The target is a Uma2 family endonuclease: MDLAVKWQELMINPFFQDIPYKVELNKFGLILMSPASNRYGILQFKVGREIERKKKGGIIITECSILTNEGVRIAHVAWASDEFITEFGEITPYPKSPEICVEIKSTANSKAEMEEKTRLYLEKGALEVWIVDEYGKVNFFSHTGKIKKSKIVENFKL

The starting binder is a nanobody, numbered sequentially along its chain: QVQLVESGGGSVQAGGSLRLSCAASGKSLSDLNVGWFRQAPGKEREGVAALFTETGYRYYADSVKGRFTVSLDNAKNTVYLQMNSLKPEDTALYYCAAGDRKLAGVVFPDEVEYWGQGTQVTVSA

Folding the sequences together gives this model.
């Protein structure tokens, strides 16, 4: 199954245009759905704003779709370098992860789900994956594992 | 093991109303997404209405919007389809459907986890 093609078909399907859900694909092409919330919207903006304050260049992308090894996933926030945008533009889903991918954890998400997304984004080229836990604390990860702070966004603080 | 049993089908004149019921056993419908499909003779099975129970969001096919209403009675573990202003083109075998709350399956037949056996609705001109 070509998951990028299925994703493009989902994007134009009228059912998904007005629903209060985030949609993703698993590796079997099943459509995953999770409720949207104002908490995600608030935190997405705050994270993106702080990255822009602290990092010159690149762009912030909210609800960034990425074709991973286990399906199409959506990072709540991504930061993409100018080089990334020059190469990939507005391709949907992206065939590689932007350099930073941020996931906002809800109480409905398991630790294993967050660990899986972290692995998937790193495998697709992310340099850092950030998890904002249910209490608002930001945890940073790289290929070396958990790190104390971002090496890309100096002095990031929510 | 989830079982879904539809009832309430029958024959009605155009402009009339019917209410379909789908009683579930084996699992609480409040833990599932629930919905209704229909299949007219010679046509493919199509989604009619769905209730996404975590948010209360309700989906309706364009052909039934404003005429059909889906609802859930948690105490009776029963999902309903209220069908008003019925038309001959609503004639079909109606199926109850349910699936995991994290899946869109109650809109897309290939993703449905649990099916009922169906109840016939016939609308005469």
């Amino acid at each position: 199954m070509d998951l990028a093609v299925k994703w493009q078909e989902l994007m134009i399907n009228p059912f998904f245009q007005d629903i209060p859900y985030k949609v993703e694909l698993n590796k079997f092409g099943l459509i995953l759905m999770s409720p949207a919330s104002n908490r995600y919207g608030i935190l997405q903006f705050k994270v993106g704003r702080e990255i822009e304050r602290k990092k010159k260049g690149g762009i912030i992308i909210t609800e960034c779709s990425i074709l991973t090894n286990e399906g199409v996933r959506i990072a709540h926030v991504a930061w993409a370098s100018d080089e990334f945008i020059t190469e990939f533009g507005e391709i949907t889903p992206y065939p590689k992860s932007p350099e930073i991918c941020v996931e906002i954890k809800s109480t409905a998400n398991s630790k294993a789900e967050m660990e899986e997304k972290t692995r998937l984004y790193l495998e697709k080229g992310a340099l850092e994956v950030w998890i904002v836990d249910e209490y608002g604390k930001v945890n940073f990860f790289s290929h070396t594992g958990k790190i104390k702070k971002s090496k890309i966004v100096e002095n990031f603080k929510l | 093991q989830v079982q879904l049993v539809e009832s309430g089908g029958g024959s009605v004149q155009a402009g009339g109303s019917l209410r379909l019921s789908c009683a579930a056993s084996g699992k609480s419908l409040s833990d599932l997404n629930v919905g209704w499909f229909r299949q007219a003779p010679g046509k493919e099975r199509e989604g009619v209405a769905a209730l996404f129970t975590e948010t209360g969001y309700r989906y309706y096919a364009d052909s039934v919007k404003g005429r059909f209403t889906v609802s859930l009675d948690n105490a009776k573990n029963t999902v309903y389809l209220q069908m008003n202003s019925l038309k001959p083109e609503d004639t079909a075998l109606y199926y109850c459907a349910a699936g995991d709350r994290k899946l869109a399956g109650v809109v897309f037949p290939d993703e449905v986890e649990y099916w009922g056996q169906g109840t016939q609705v016939t609308v005469s001109a």

Every structure and binding verdict here comes from prediction, not measurement.

Assuming the F52→L/E54→L mutant were built, would it be expected to beat the starting nanobody at binding the target? Probably not; they'd be about even. In the binder's CDR2 loop, L52 keeps target Y21 and M33 but loses F15, while L54 rests on target P35 as the glutamate does. The starting design remains the current lead.

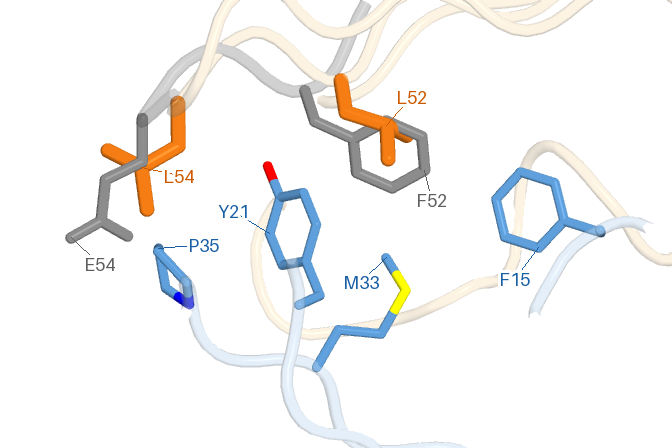
F52→L/E54→L, with old side chains in gray, new ones in orange, and target F15, Y21, M33 and P35 in blue. Here and below, any dashes link polar atoms that lie close in one sampled model; the text counts only contacts that most of the models share.

If V107→P were the only difference from the current lead, would binding remain the same? Yes, it is predicted to stay about level. Valine and proline both offer target F15 a small nonpolar surface from CDR3. The swap is not kept.

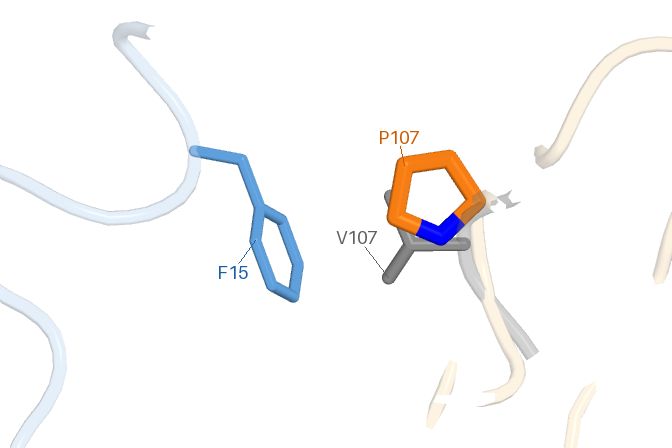
V107→P beside target F15.

Can you tell whether E111→D damages the interface? Yes, binding is predicted to suffer. In CDR3, E111 forms a salt bridge with target K6 and a hydrogen bond to the backbone of target I31. Aspartate has the same charge but loses both, presumably because it is a carbon shorter.

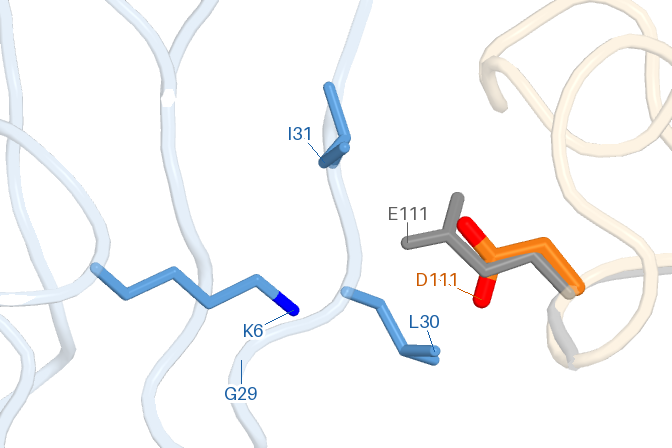
E111→D with target K6, G29, L30 and I31.

Does Y57→M make this nanobody a better binder? No, it is predicted to be much the same. The CDR2 tyrosine lies against target I19 and P20. Methionine adds target F15 and Y21, but binder F108 loses F15, perhaps offsetting the gain. The lead stands.

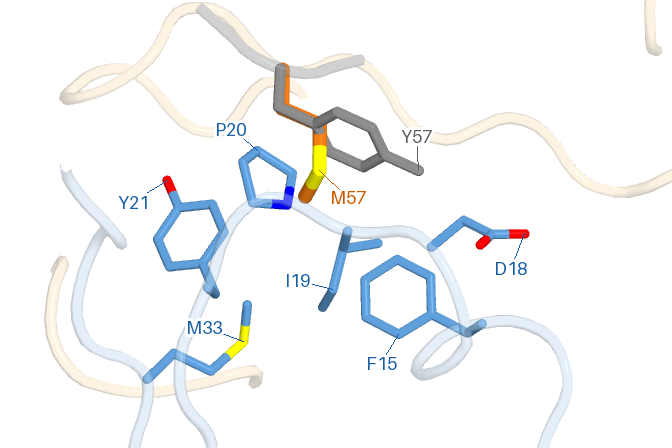
Y57→M among target F15, I19, P20 and Y21.

Is F52→L on its own bad news for binding? No, the prediction is neither good nor bad. Binder positions 52 and 108 again lose target F15, so those contacts seem dispensable. The similar result with and without E54→L suggests that swap matters little too, and neither is carried forward.

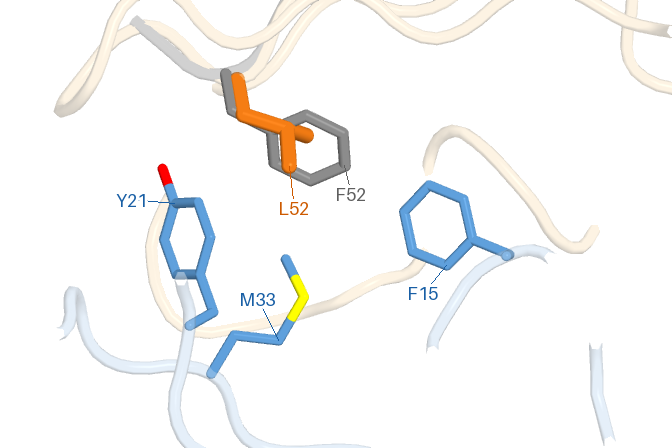
F52→L with target F15, Y21 and M33.

Assuming the Y57→F mutant were built, would it be expected to outdo the current lead? Probably not; they'd be roughly tied, so tyrosine stays. The ring still meets target I19 and P20, suggesting that the hydroxyl adds little.

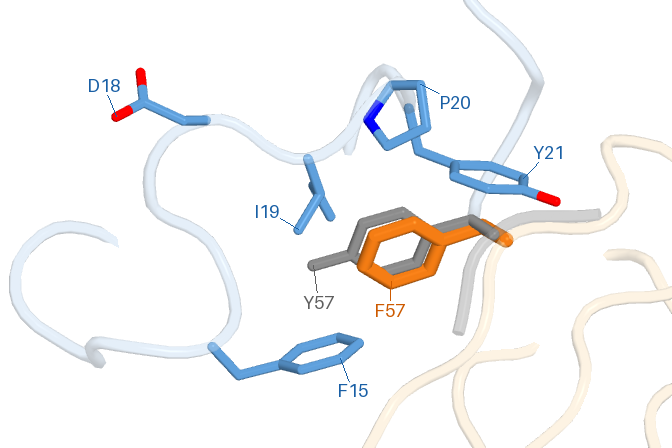
Y57→F near target F15, I19, P20 and Y21.

If Y57→T/Y59→V were the only change, would binding remain the same? No, it is predicted to increase, and this mutant becomes the current lead. The smaller CDR2 residues keep the tyrosines' target partners: I19 and P20 for T57, and F15 for V59. Binder T55 gains a backbone hydrogen bond to target Y21, and binder V107 reaches target F16, although some packing against target F15 and I31 is lost. Less bulk may let the loop settle better, but this mutant cannot divide the credit between its swaps.

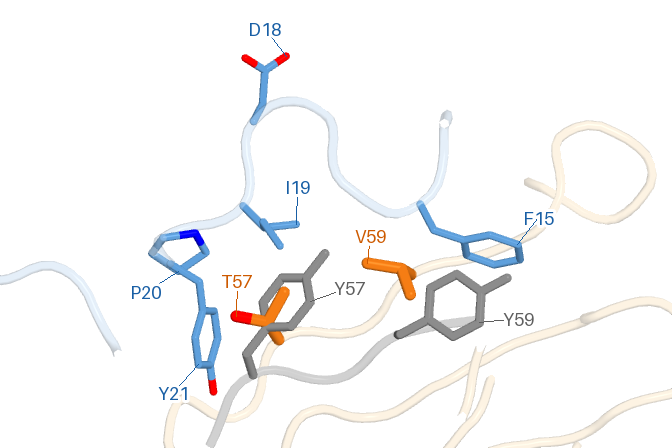
Y57→T/Y59→V with target F15, I19, P20 and Y21.

Can you tell whether L103→P harms the interface? Yes, binding is expected to suffer badly. In CDR3, L103 leans on target L32, whereas the mutant cannot be placed on the target with confidence. The flanking binder residues, K102 and A104, pair backbone to backbone with target M33 and I31, and proline may distort that pairing.

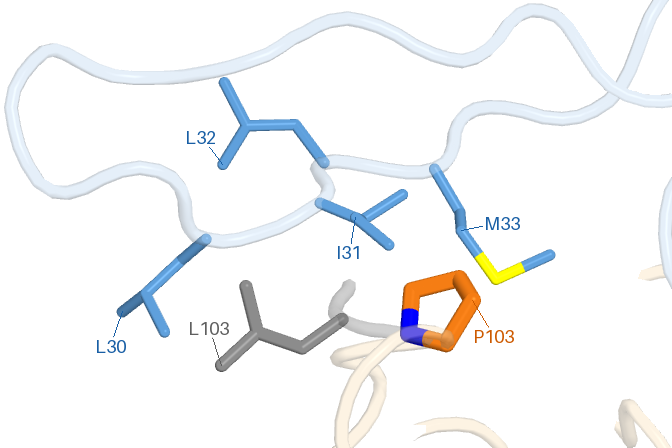
L103→P laid onto the earlier design's pose, with target L30, I31, L32 and M33.

Does T57→M make for a better binder? No, a far worse one is predicted. Methionine keeps target I19 and P20 and adds Y21, but binder T55 loses its backbone hydrogen bond to that tyrosine, and binder V107 loses target F16. A residue that matches tyrosine in the starting design falls well short of threonine here.

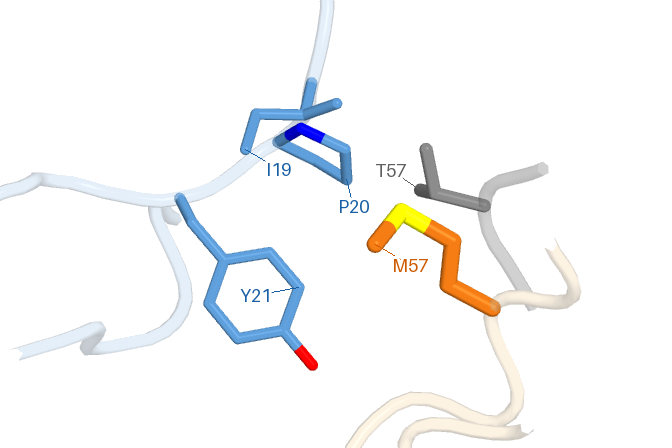
T57→M with target I19, P20 and Y21.

Is T57→Y bad news for binding? Yes, very bad news by prediction. The restored tyrosine touches target I19 and P20 just as threonine does, yet the backbone hydrogen bond from binder T55 disappears again. With V59 still present, this suggests that the earlier gain depends on T57.

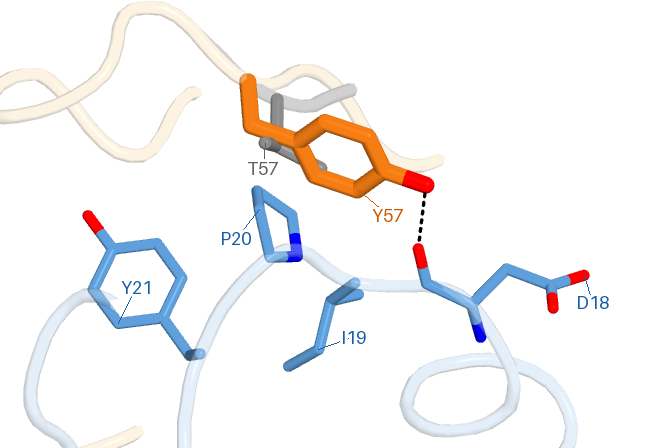
T57→Y with target D18, I19, P20 and Y21.

Assuming the F52→Y mutant were built, would it be expected to beat the current lead? Probably not; it would fall short. Either ring sits against target Y21 and M33, so the contacts do not explain the drop.

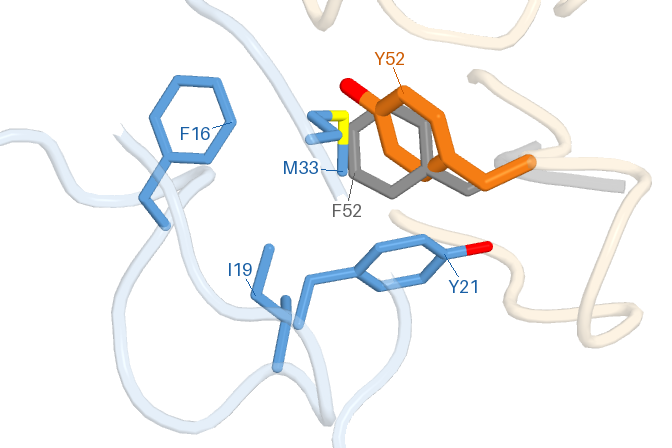
F52→Y among target F16, I19, Y21 and M33.

If V59→I/V107→I were the only difference from the current lead, would binding hold steady? No, it is expected to fall sharply. Binder I59 adds target I19 to its F15 contact, and binder I107 keeps target F15 and F16. Meanwhile binder T57 loses target I19, and binder T55 loses its backbone hydrogen bond. The added bulk may displace CDR2, though neither swap can be blamed alone.

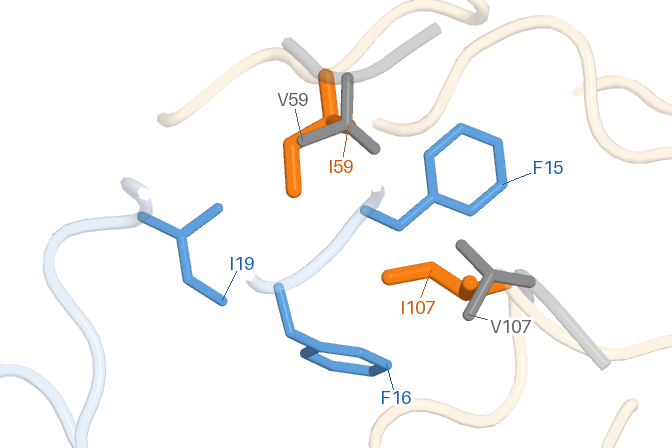
V59→I/V107→I with target F15, F16 and I19.

Can you tell whether V59→Q damages the interface? It is predicted to benefit binding instead, and this mutant becomes the current lead. Where valine only touches target F15, glutamine lies against F15 and I19 and hydrogen bonds to the target backbone at P14 and Q17. Its long, amide-tipped side chain seems well suited to a loop with backbone groups free to bond. Binder A50 and A61 also gain target F15. The improvement comes despite binder F108 losing target F16 and binder E111 losing its salt bridge to target K6.

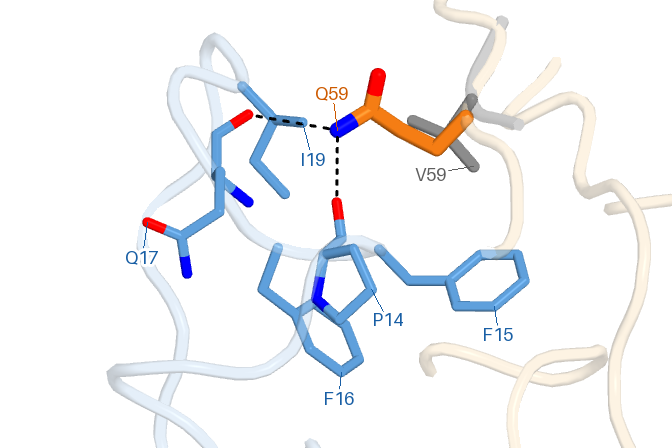
V59→Q with target P14, F15, F16, Q17 and I19.

Does T57→I/E111→D improve the binder? No, it is predicted to make it much worse. Binder I57 keeps target P20 but loses I19, while binder D111 gives up the hydrogen bond to target I31 and only grazes that strand. Aspartate is already unfavorable alone in the starting design, so isoleucine's share of the loss is unknown.

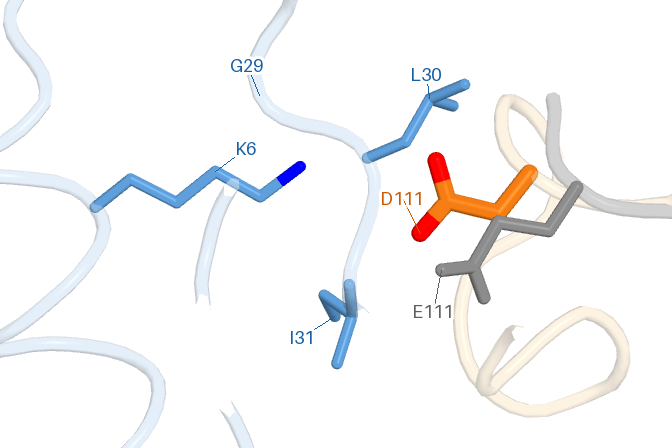
The E111→D swap with target K6, G29, L30 and I31.

May I ask whether F52→Y/E54→W is bad news for binding? Yes, it is predicted to be. Binder Y52 adds hydrogen bonds to target Y21 and the F15 backbone, binder W54 covers target Y21 as well as P35, and the salt bridge to target K6 returns. However, binder Q59 loses its bond to target P14, and binder L103 and E111 lose their packing against target L32 and I31. The new contacts may come at the expense of more useful ones.

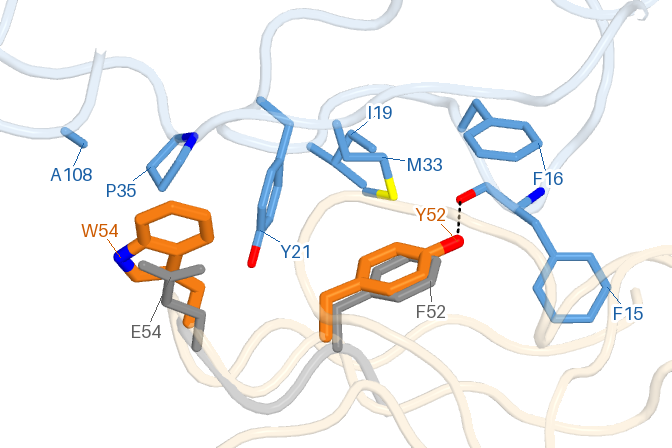
F52→Y/E54→W with target F15, I19, Y21, M33 and P35.

Assuming the V107→A mutant were built, would its predicted binding beat that of the current lead? Probably not; it is expected to trail. Alanine still touches target F15 and F16, but binder A61, D62 and F108 lose target F15, P14 and L10, respectively. Valine's extra carbons may help support the surrounding fit.

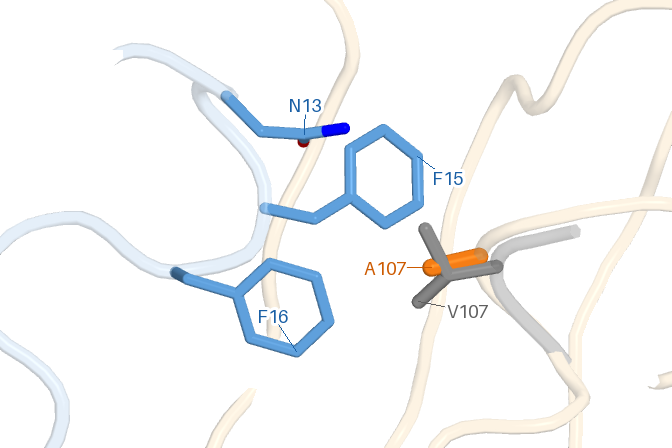
V107→A with target N13, F15 and F16.

If R101→Y/A104→S were the only change, would binding remain the same? No, it is predicted to drop steeply, and no reliable bound arrangement emerges. In the lead's CDR3, R101 only brushes target M33, while A104 nestles among target F16, I31 and M33. A hydroxyl may be unwelcome in that nonpolar pocket, but neither swap is tested alone.

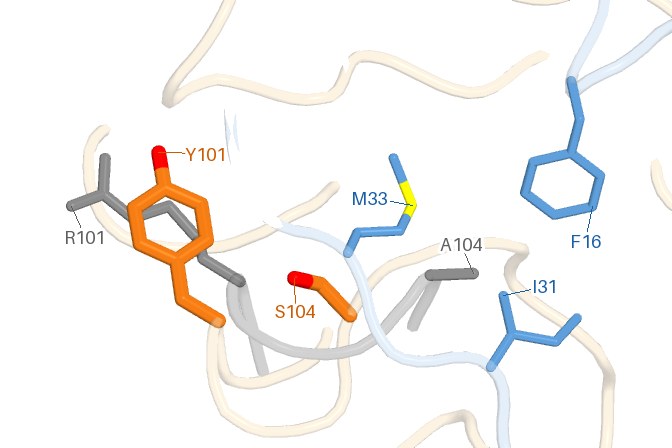
R101→Y/A104→S laid onto the earlier design's pose, with target F16, I31 and M33.

The best design overall carries Y57→T/Y59→Q. It is predicted to bind far better than the start, with moderate confidence in the modelled interface.

Its sequence is: QVQLVESGGGSVQAGGSLRLSCAASGKSLSDLNVGWFRQAPGKEREGVAALFTETGTRQYADSVKGRFTVSLDNAKNTVYLQMNSLKPEDTALYYCAAGDRKLAGVVFPDEVEYWGQGTQVTVSA

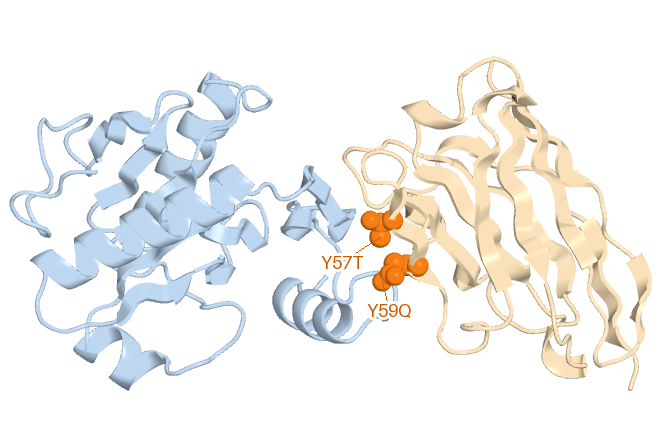
The final complex, with the target in pale blue, the binder in pale orange, and the Y57→T/Y59→Q side chains as orange spheres.

The predictions favor a binder that holds the target's P14 to Y21 stretch with CDR2 and its I31 to M33 strand with CDR3. In CDR2, they favor a compact threonine at 57 against target I19 and P20, T55 hydrogen bonded to target Y21, and a glutamine at 59 that reaches the target loop's backbone. Binder position 52 suits a nonpolar side chain: phenylalanine or, at least in the starting design, leucine.

In CDR3, they favor keeping the backbone pairing of binder K102 and A104, with leucine between them, a modest nonpolar residue such as valine at 107 against target F15 and F16, and a glutamate at 111 long enough to bond to target I31. They argue against methionine or tyrosine at 57, tyrosine at 52, proline at 103, alanine at 107 and aspartate at 111, and against the pairs V59→I/V107→I and R101→Y/A104→S. On this target, predicted gains come with hydrogen bonds involving the backbone, while extra nonpolar bulk brings no benefit.